The binder, an antibody Fv, covers a charged, mostly helical surface and an adjoining loop on the J domain of the chaperone DnaJ from Zymomonas mobilis subsp. mobilis. All structures and mutation effects described here are computed predictions, not measurements.

Target sequence: DYYSLLEVERTADDKTIKTSYRRLAMRYHPDRNPGDSDAEERFKAISEAYDCLKDPQKRAAYDRYG

Starting design: VH: EVQLVQSGGGLVKPGGSLRLSCAASGITYNIPRDSWVRQAPGKGLEWVSVITSLGTINYADSVKGRFTISRDNSKNTLYLQMNSLRAEDTAVYYCARRVLSVSSPDVSYYWGQGTLVTVSS VL: DIQMTQSPSSLSASVGDRVTITCRASQSIGKNLNWYQQKPGKAPKLLIYAANKLESGVPSRFSGSGSETEFTLTISSLHPDDFATYYCQQYPLGSPGTFGQGTKVEIK

Predicted complex (target, then binder):
């Protein structure tokens, strides 16, 4: 679930989601983890979660349909 | 704590079909990558197929067009639909789940117990 | 396709021996390489991931080294429990990977 992947509560506001995303993205960024396949997978997963949760319409759809 | 329990193997005639199941127990909120790996009698391990957490799917050339991997997240179950089976598909089939989390750099691997598929007249 | 070649195909060794198994990739794979142990009738067990990182619960007598195209699994002092077949597996970024053909370690 996207909320647990970003280490935030389901009720988190946009600022909290963005702050957590930035921390995780920095940790697993390709520049900090060159050639690391597992870090790349982590980075892609948190990026997908944030792309969904940062958009109010996508977030509302996700909360409704999963 | 995660366990993978396989079912659906057996004996089937050439040209036939079979569906393998791999049910995962234990809750994971992490980043799974699920695979099927097979081992013919007396032979080494051969990767068959993968499905990533984002749904990207790949197949070994030897099974492309005949096998279909899928995952039902609501049942936490991985499937392999095998069509147009051949004698050379006879093997023990393993499911495997590699799990990553964002909170730890550790990697966890889980394997099913194996399911024998025999393709013979 | 990236092909993985293990050597030797088999070896005989005594308890206490140092065992070295090598794995060569047909093209560079960075450090994206796993080592597995498999005993008859059992599923494979991960020993080493990312070329040199020991999986939790695996004895420290196992170690991995190498990068790019040449990789080594070393058992510093062979135990009775270590008689098994060992496989390397490459996993390039975002793709499924292939296995080496295996190395059977037998009691001498």
């Amino acid at each position: 679930d996207y909320y647990s992947l970003l280490e935030v509560e389901r009720t988190a506001d946009d600022k909290t989601i963005k702050t957590s995303y930035r921390r995780l993205a920095m940790r697993y960024h390709p520049d900090r983890n060159p050639g690391d396949s597992d870090a790349e997978e982590r980075f892609k997963a948190i990026s997908e979660a944030y792309d969904c949760l940062k958009d109010p319409q996508k977030r509302a759809a996700y909360d409704r349909y999963g | 704590e995660v366990q993978l329990v396989q079912s659906g193997g057996g004996l089937v005639k050439p040209g036939g079909s079979l569906r393998l199941s791999c049910a995962a127990s234990g809750i994971t909120y992490n980043i799974p990558r699920d695979s099927w790996v097979r081992q013919a009698p007396g032979k080494g391990l051969e990767w068959v197929s993968v499905i990533t957490s984002l749904g990207t799917i790949n197949y070994a050339d030897s099974v492309k067009g005949r096998f279909t991997i899928s995952r039902d997240n609501s049942k936490n179950t991985l499937y392999l639909q095998m069509n147009s089976l051949r004698a050379e598909d006879t093997a023990v089939y393993y499911c495997a789940r590699r799990v990553l989390s964002v909170s730890s750099p550790d990697v966890s691997y889980y394997w099913g117990q194996g399911t024998l598929v025999t393709v013979s007249s | 396709d990236i092909q993985m070649t293990q050597s030797p195909s088999s070896l005989s060794a005594s308890v206490g021996d140092r065992v070295t198994i090598t794995c060569r990739a047909s093209q560079s794979i960075g450090k994206n390489l796993n080592w597995y142990q498999q005993k008859p009738g059992k599923a494979p067990k991960l020993l080493i991931y990312a070329a040199n990182k020991l999986e939790s619960g695996v004895p420290s007598r196992f170690s991995g080294s190498g990068s790019e195209t040449e990789f080594t699994l070393t058992i510093s002092s062979l135990h009775p429990d270590d008689f098994a077949t060992y496989y390397c597996q490459q996993y390039p970024l975002g793709s499924p990977g292939t296995f080496g053909q295996g190395t059977k370690v037998e009691i001498k």

Numbering runs sequentially along each chain. Binder residues carry the prefix VH or VL, and unprefixed residues belong to the target. Initially, the VH CDRs lie against the helices around Asp38, Glu41, Arg42 and Ala45, while VL meets the region around Gly35 and Ser37. Each trial is compared with the baseline, the best design up to that point.

Trial 1 combines VH R33L and VH S101Y and ranks far worse. In the baseline, VH Arg33 (CDR-H1) forms a salt bridge with Glu41, and the backbone of VH Ser101 (CDR-H3) hydrogen-bonds to Arg42. The variant has no reliable predicted binding mode. Leucine cannot pair with an acid and tyrosine may crowd the loop, but the two effects cannot be separated here.

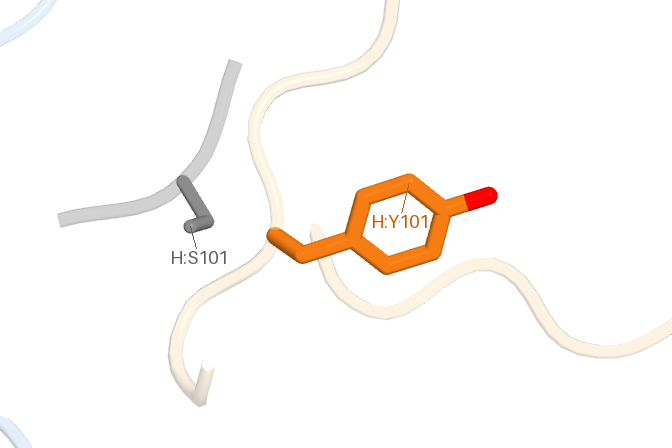
VH S101Y overlaid on the baseline pose, with the old side chain gray, the new one orange and no target residue (otherwise blue) near enough to draw. The close-ups each come from a single predicted structure, whose polar contacts are dashed; the description keeps to bonds found in a majority of the models.

In trial 2, VH I31Q with VH S103L underperforms badly in silico. VH Ile31 (CDR-H1) had rested against Leu5, Arg42 and Ala45, whereas VH Ser103 (CDR-H3) only grazed Glu7, Arg27 and Tyr28. The variant cannot be placed with confidence. A polar amide may suit the partly hydrophobic patch poorly, although the added leucine could also contribute.

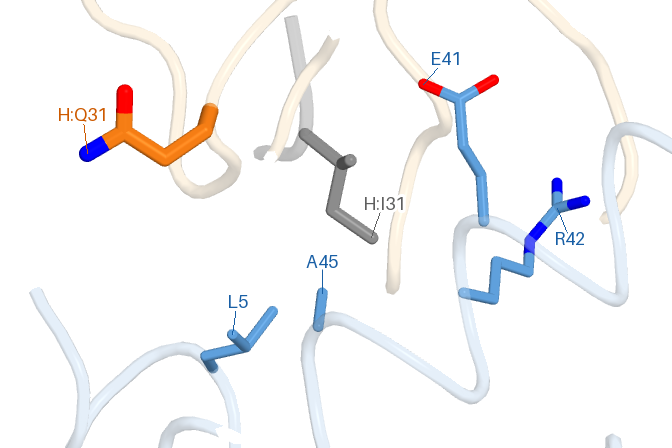
VH I31Q overlaid on the baseline pose near Leu5, Glu41, Arg42 and Ala45.

Trial 3 pairs VH L100I with VH S104N, both in CDR-H3, and is expected to give a weaker binder. VH Ile100 still packs against Asp38 and Arg42, and VH Asn104 keeps the backbone hydrogen bond to Arg42. Nearby, VH Val102 trades Leu5 for Ile46, which suggests that one or both mutations shift the loop.

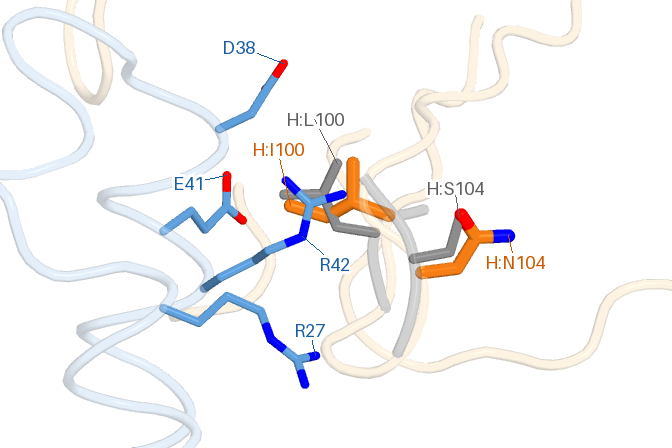
VH L100I and VH S104N with Arg27, Asp38, Glu41 and Arg42.

VH Y29F, in trial 4, leaves the ranking essentially unchanged. Neither aromatic residue makes a persistent target contact from this CDR-H1 position, so the hydroxyl appears dispensable. The baseline is retained.

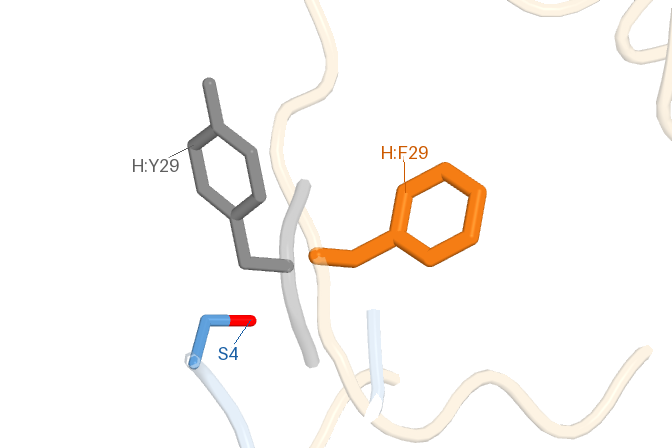
VH Y29F near Ser4.

Trial 5 introduces VH R98K and ranks about level with the baseline. In CDR-H3, the arginine bridges both Asp38 and Glu41, while lysine reaches only Asp38, and VL Asn32 gains a hydrogen bond to Ser37. A positive charge beside Asp38 may be sufficient here. The mutation is not kept.

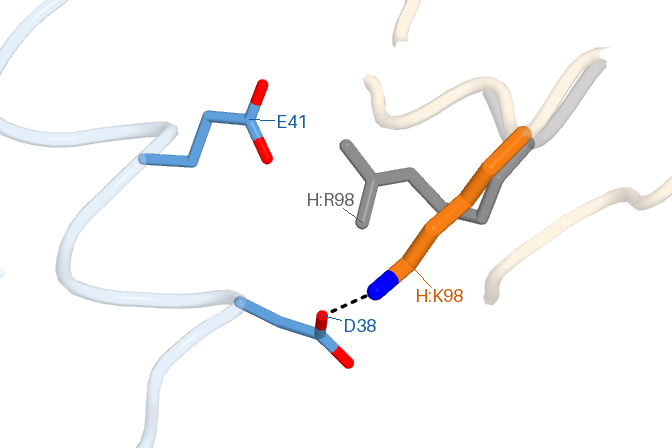
VH R98K with Asp38 and Glu41.

With VL N32Q, trial 6 ranks worse. VL Asn32 (CDR-L1) hydrogen-bonds to the backbones of Gly35 and Ser37 and packs against Ser37, but glutamine retains only the Gly35 bond. The extra methylene probably carries the amide past the position where it can engage both residues.

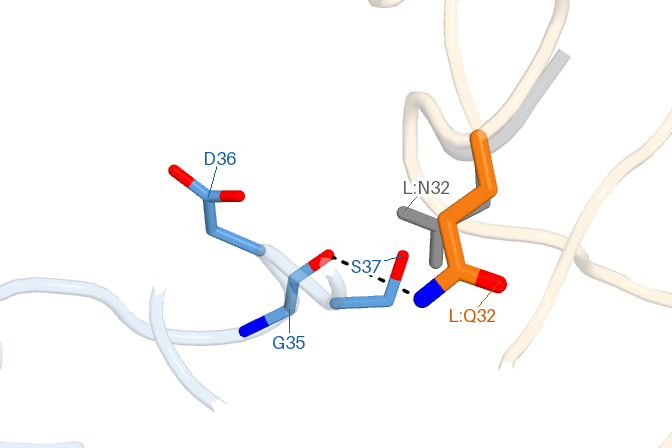
VL N32Q with Gly35, Asp36 and Ser37.

Trial 7, VH R33L with VH P105Y, is predicted to be a much weaker binder. The mutations remove the charge that pairs with Glu41 and replace a CDR-H3 proline whose backbone bonds to Arg42. No dependable model of the complex results, so the role of the bulky tyrosine remains unresolved.

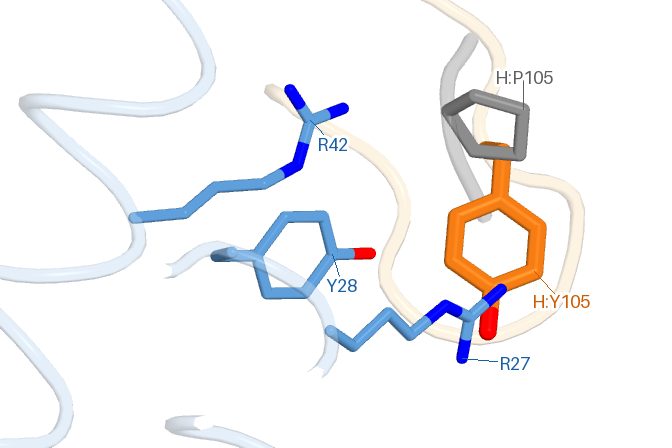
VH P105Y overlaid on the baseline pose near Arg27, Tyr28 and Arg42.

In trial 8, VH I31M and VH S104I together rank far worse. A flexible methionine replaces the branched side chain lying on Leu5, Arg42 and Ala45, and a bulky isoleucine enters the loop segment that bonds to Arg42. Either could disturb the fit, but the variant's position is too uncertain to tell.

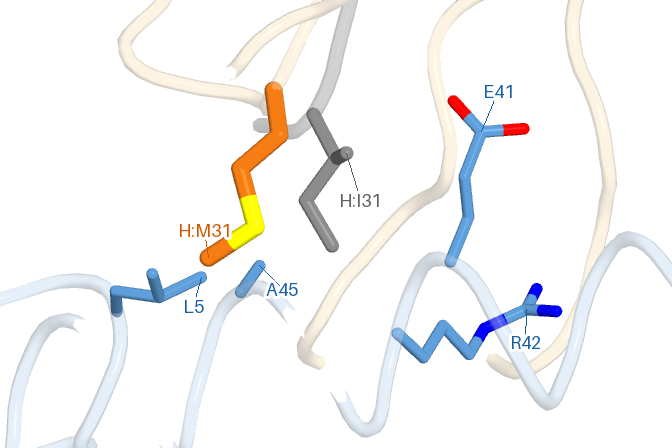
VH I31M overlaid on the baseline pose near Leu5, Glu41, Arg42 and Ala45.

Trial 9 makes the mutation VH S53H, which outperforms the baseline in silico. The CDR-H2 serine has no lasting contact with the target, whereas histidine packs against Ala45. The ring plausibly fills space that the small alanine leaves open on the helix surface. This variant becomes the baseline.

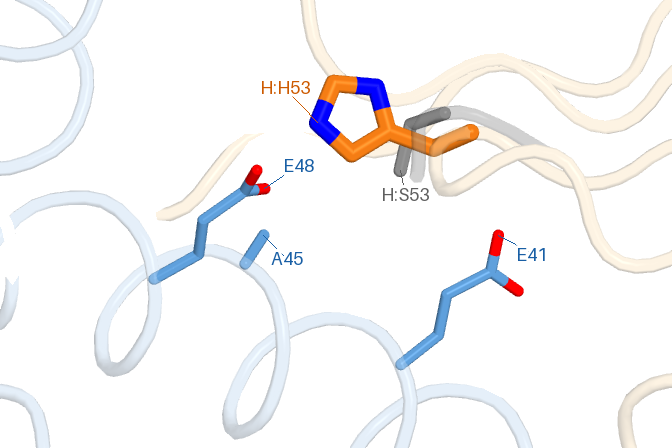
VH S53H with Glu41, Ala45 and Glu48.

VH S104D, in trial 10, underperforms in silico. The backbone hydrogen bond to Arg42 survives, so the contacts do not explain the loss. Since variants with asparagine or isoleucine here also fall behind, albeit with other mutations present, the small serine may best suit the shape of the loop.

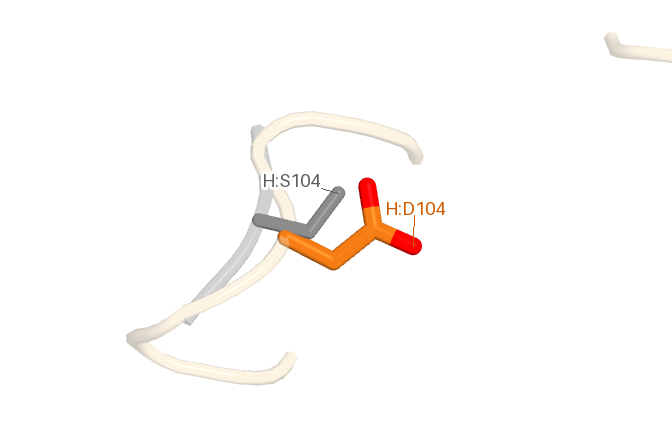
VH S104D, with no target residue near enough to draw.

Trial 11 combines VH P105D and VL G30Y and is expected to be a stronger binder. VH Asp105 forms a salt bridge with Arg27 in place of the proline's backbone bond to Arg42. In CDR-L1, VL Tyr30 lies against Gly35 and Asp36, where glycine had no steady contact. VL Tyr91 also gains a hydrogen bond to Asp38, while VH Val102 loses its backbone bond to Arg27. The charge pair and the added aromatic surface could each help, and both mutations enter the baseline.

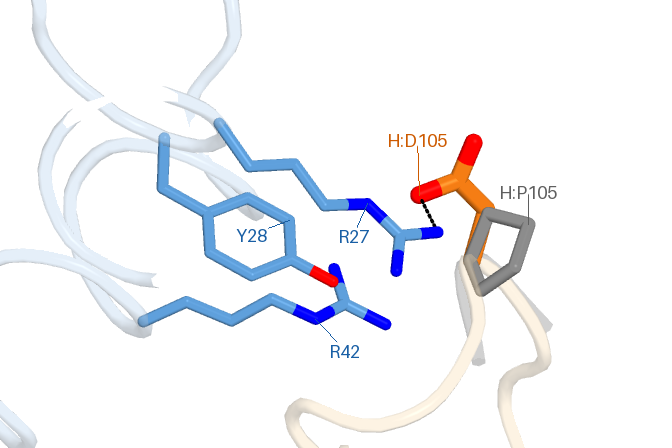
VH P105D with Arg27, Tyr28 and Arg42.

In trial 12, VH R98K with VL L93I makes no appreciable difference to the ranking. Lysine again keeps the salt bridge to Asp38 and gives up Glu41. In CDR-L3, VL Ile93 preserves the backbone bond to Ser37 and packs on Ser37 and Glu40 instead of Glu40 and Lys44. These conservative mutations seem only to redistribute contacts, and neither is kept.

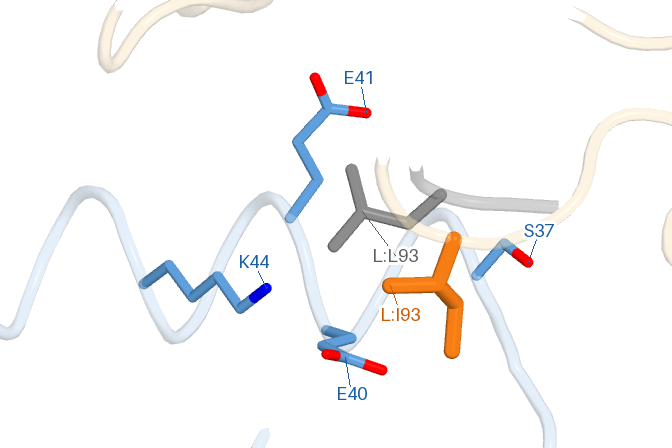
VL L93I with Ser37, Glu40, Glu41 and Lys44.

Trial 13 pairs VH R33Y with the reversion VH H53S and ranks far worse. Tyrosine cannot reproduce the salt bridge to Glu41, and serine withdraws the ring that covered Ala45. With no trustworthy pose for the variant, the loss cannot be apportioned between them.

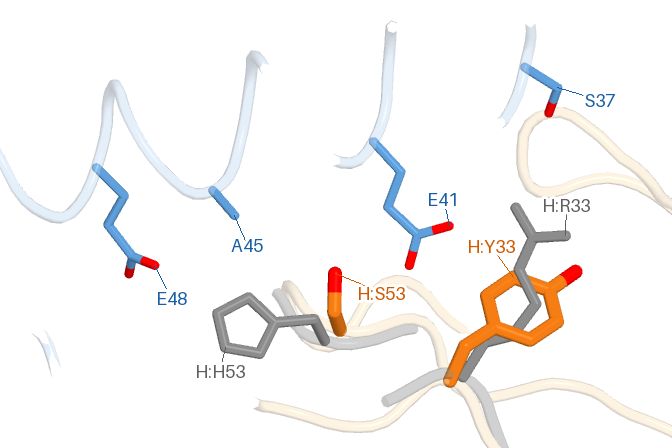
VH H53S and VH R33Y overlaid on the baseline pose near Ser37, Glu41, Ala45 and Glu48.

Weaker binding is predicted for trial 14, VH S103L with VH D106E, both in CDR-H3. In this baseline the backbone of VH Ser103 bonds to Arg27, and leucine exchanges that bond for packing against Glu7. VH Glu106 keeps the backbone bond to Arg42. A hydrophobic contact with an acid may be a poor substitute for a hydrogen bond, though the longer glutamate could also matter.

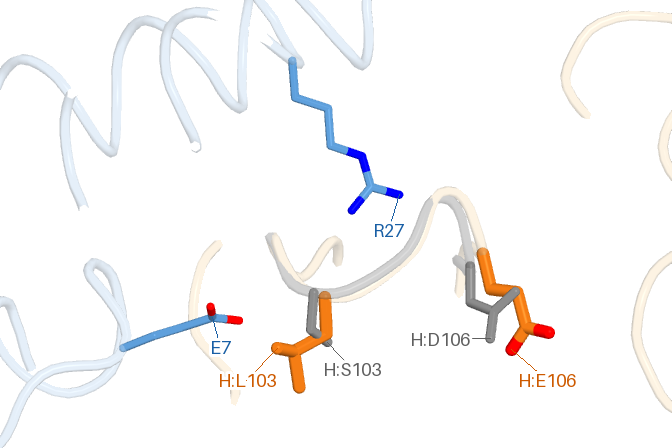
VH S103L and VH D106E with Glu7 and Arg27.

Trial 15 introduces VL P92K and VL P96A in CDR-L3 and ranks better. VL Lys92 only brushes Ser37, as the proline did, and neither residue at VL position 96 holds a target contact. VL Tyr91 switches from a backbone bond with Ser37 to packing against it, and VH Ile31 loses contact with Glu41. These changes do not clearly explain the gain, although removing the prolines may let the loop settle differently. Both mutations are carried forward.

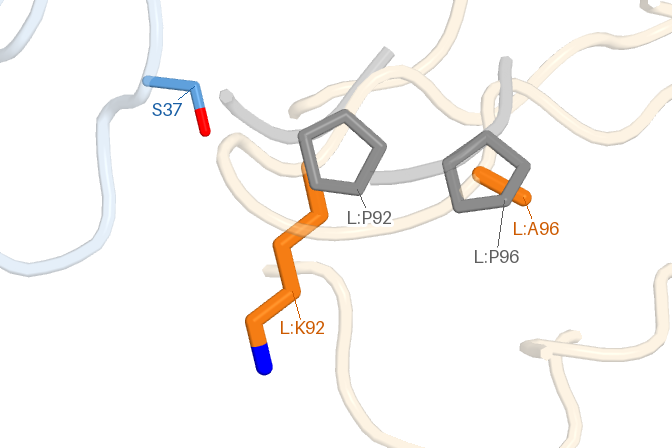
VL P92K and VL P96A near Ser37.

In trial 16, VH R33L with VL L93I underperforms in silico. VL Ile93 reproduces the leucine's contacts with Ser37, Glu40 and Glu41. VH Leu33 merely packs against Glu41, as VH Thr52 now does, and VH Arg98 also loses its salt bridge to that residue. Glu41 is thus left without either charged partner, a likely cause of the decline.

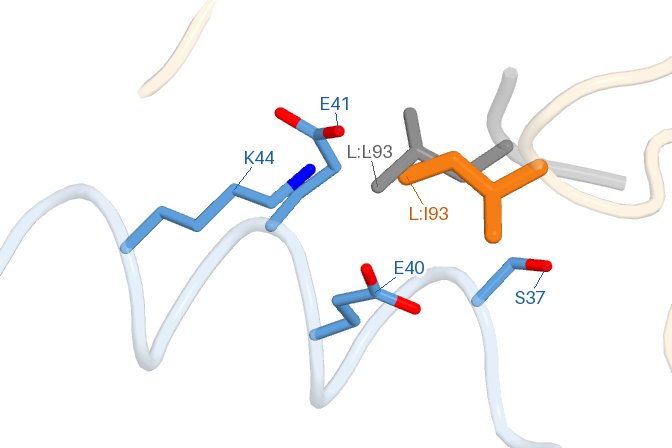
VL L93I beside Ser37, Glu40, Glu41 and Lys44.

Trial 17 tests VH R33L alone, and it ranks worse. Both salt bridges to Glu41 again disappear, and new packing by VH Leu33 and VH Thr52 on Glu41, and by VH Tyr29 on Ser4, does not compensate. The mutation is therefore unfavorable by itself, probably because it covers a carboxylate without balancing its charge.

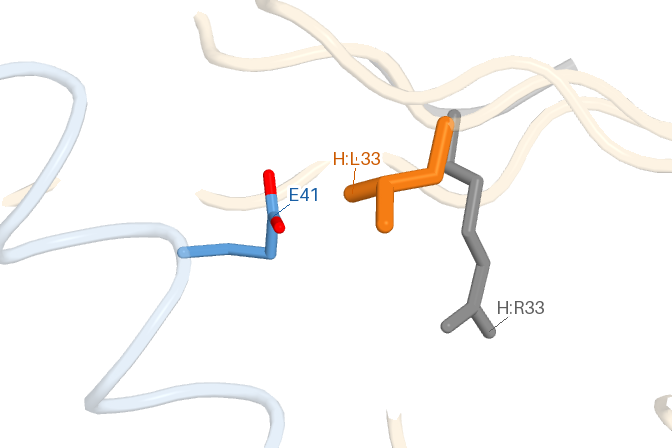
VH R33L with Glu41.

The best design overall is that of trial 15, carrying VH S53H, VH P105D, VL G30Y, VL P92K and VL P96A. It ranks far better than the starting design, and its modelled interface is of moderate confidence.

Final design: VH: EVQLVQSGGGLVKPGGSLRLSCAASGITYNIPRDSWVRQAPGKGLEWVSVITHLGTINYADSVKGRFTISRDNSKNTLYLQMNSLRAEDTAVYYCARRVLSVSSDDVSYYWGQGTLVTVSS VL: DIQMTQSPSSLSASVGDRVTITCRASQSIYKNLNWYQQKPGKAPKLLIYAANKLESGVPSRFSGSGSETEFTLTISSLHPDDFATYYCQQYKLGSAGTFGQGTKVEIK

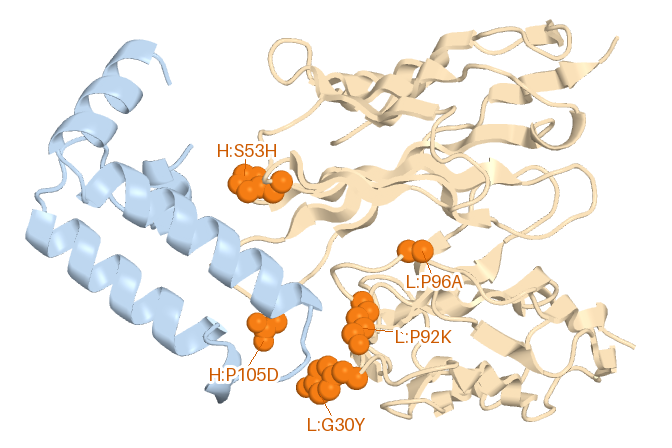
The final complex, with the target pale blue, the binder pale orange and the side chains that differ from the start as orange spheres.

For this target, the predictions favor positive charge facing Asp38 and Glu41: arginine at VH 33 and either arginine or lysine at VH 98. They also favor a histidine ring at VH 53 over Ala45 and the short amide of VL Asn32 against Gly35 and Ser37. CDR-H3 holds Arg42 through backbone hydrogen bonds and does best with serine at VH 104, while VH Ile31 and VH Val102 supply hydrophobic packing around Leu5. An acid at VH 105 facing Arg27 and an aromatic at VL 30 over Gly35 and Asp36 are supported only as a pair, as are the replacements of the prolines at VL 92 and 96.

The predictions argue against an uncharged residue at VH 33, a longer amide at VL 32 and an acid at VH 104. Replacing VH Ile31 or enlarging the CDR-H3 serines also appears risky, although most of that evidence comes from paired mutations.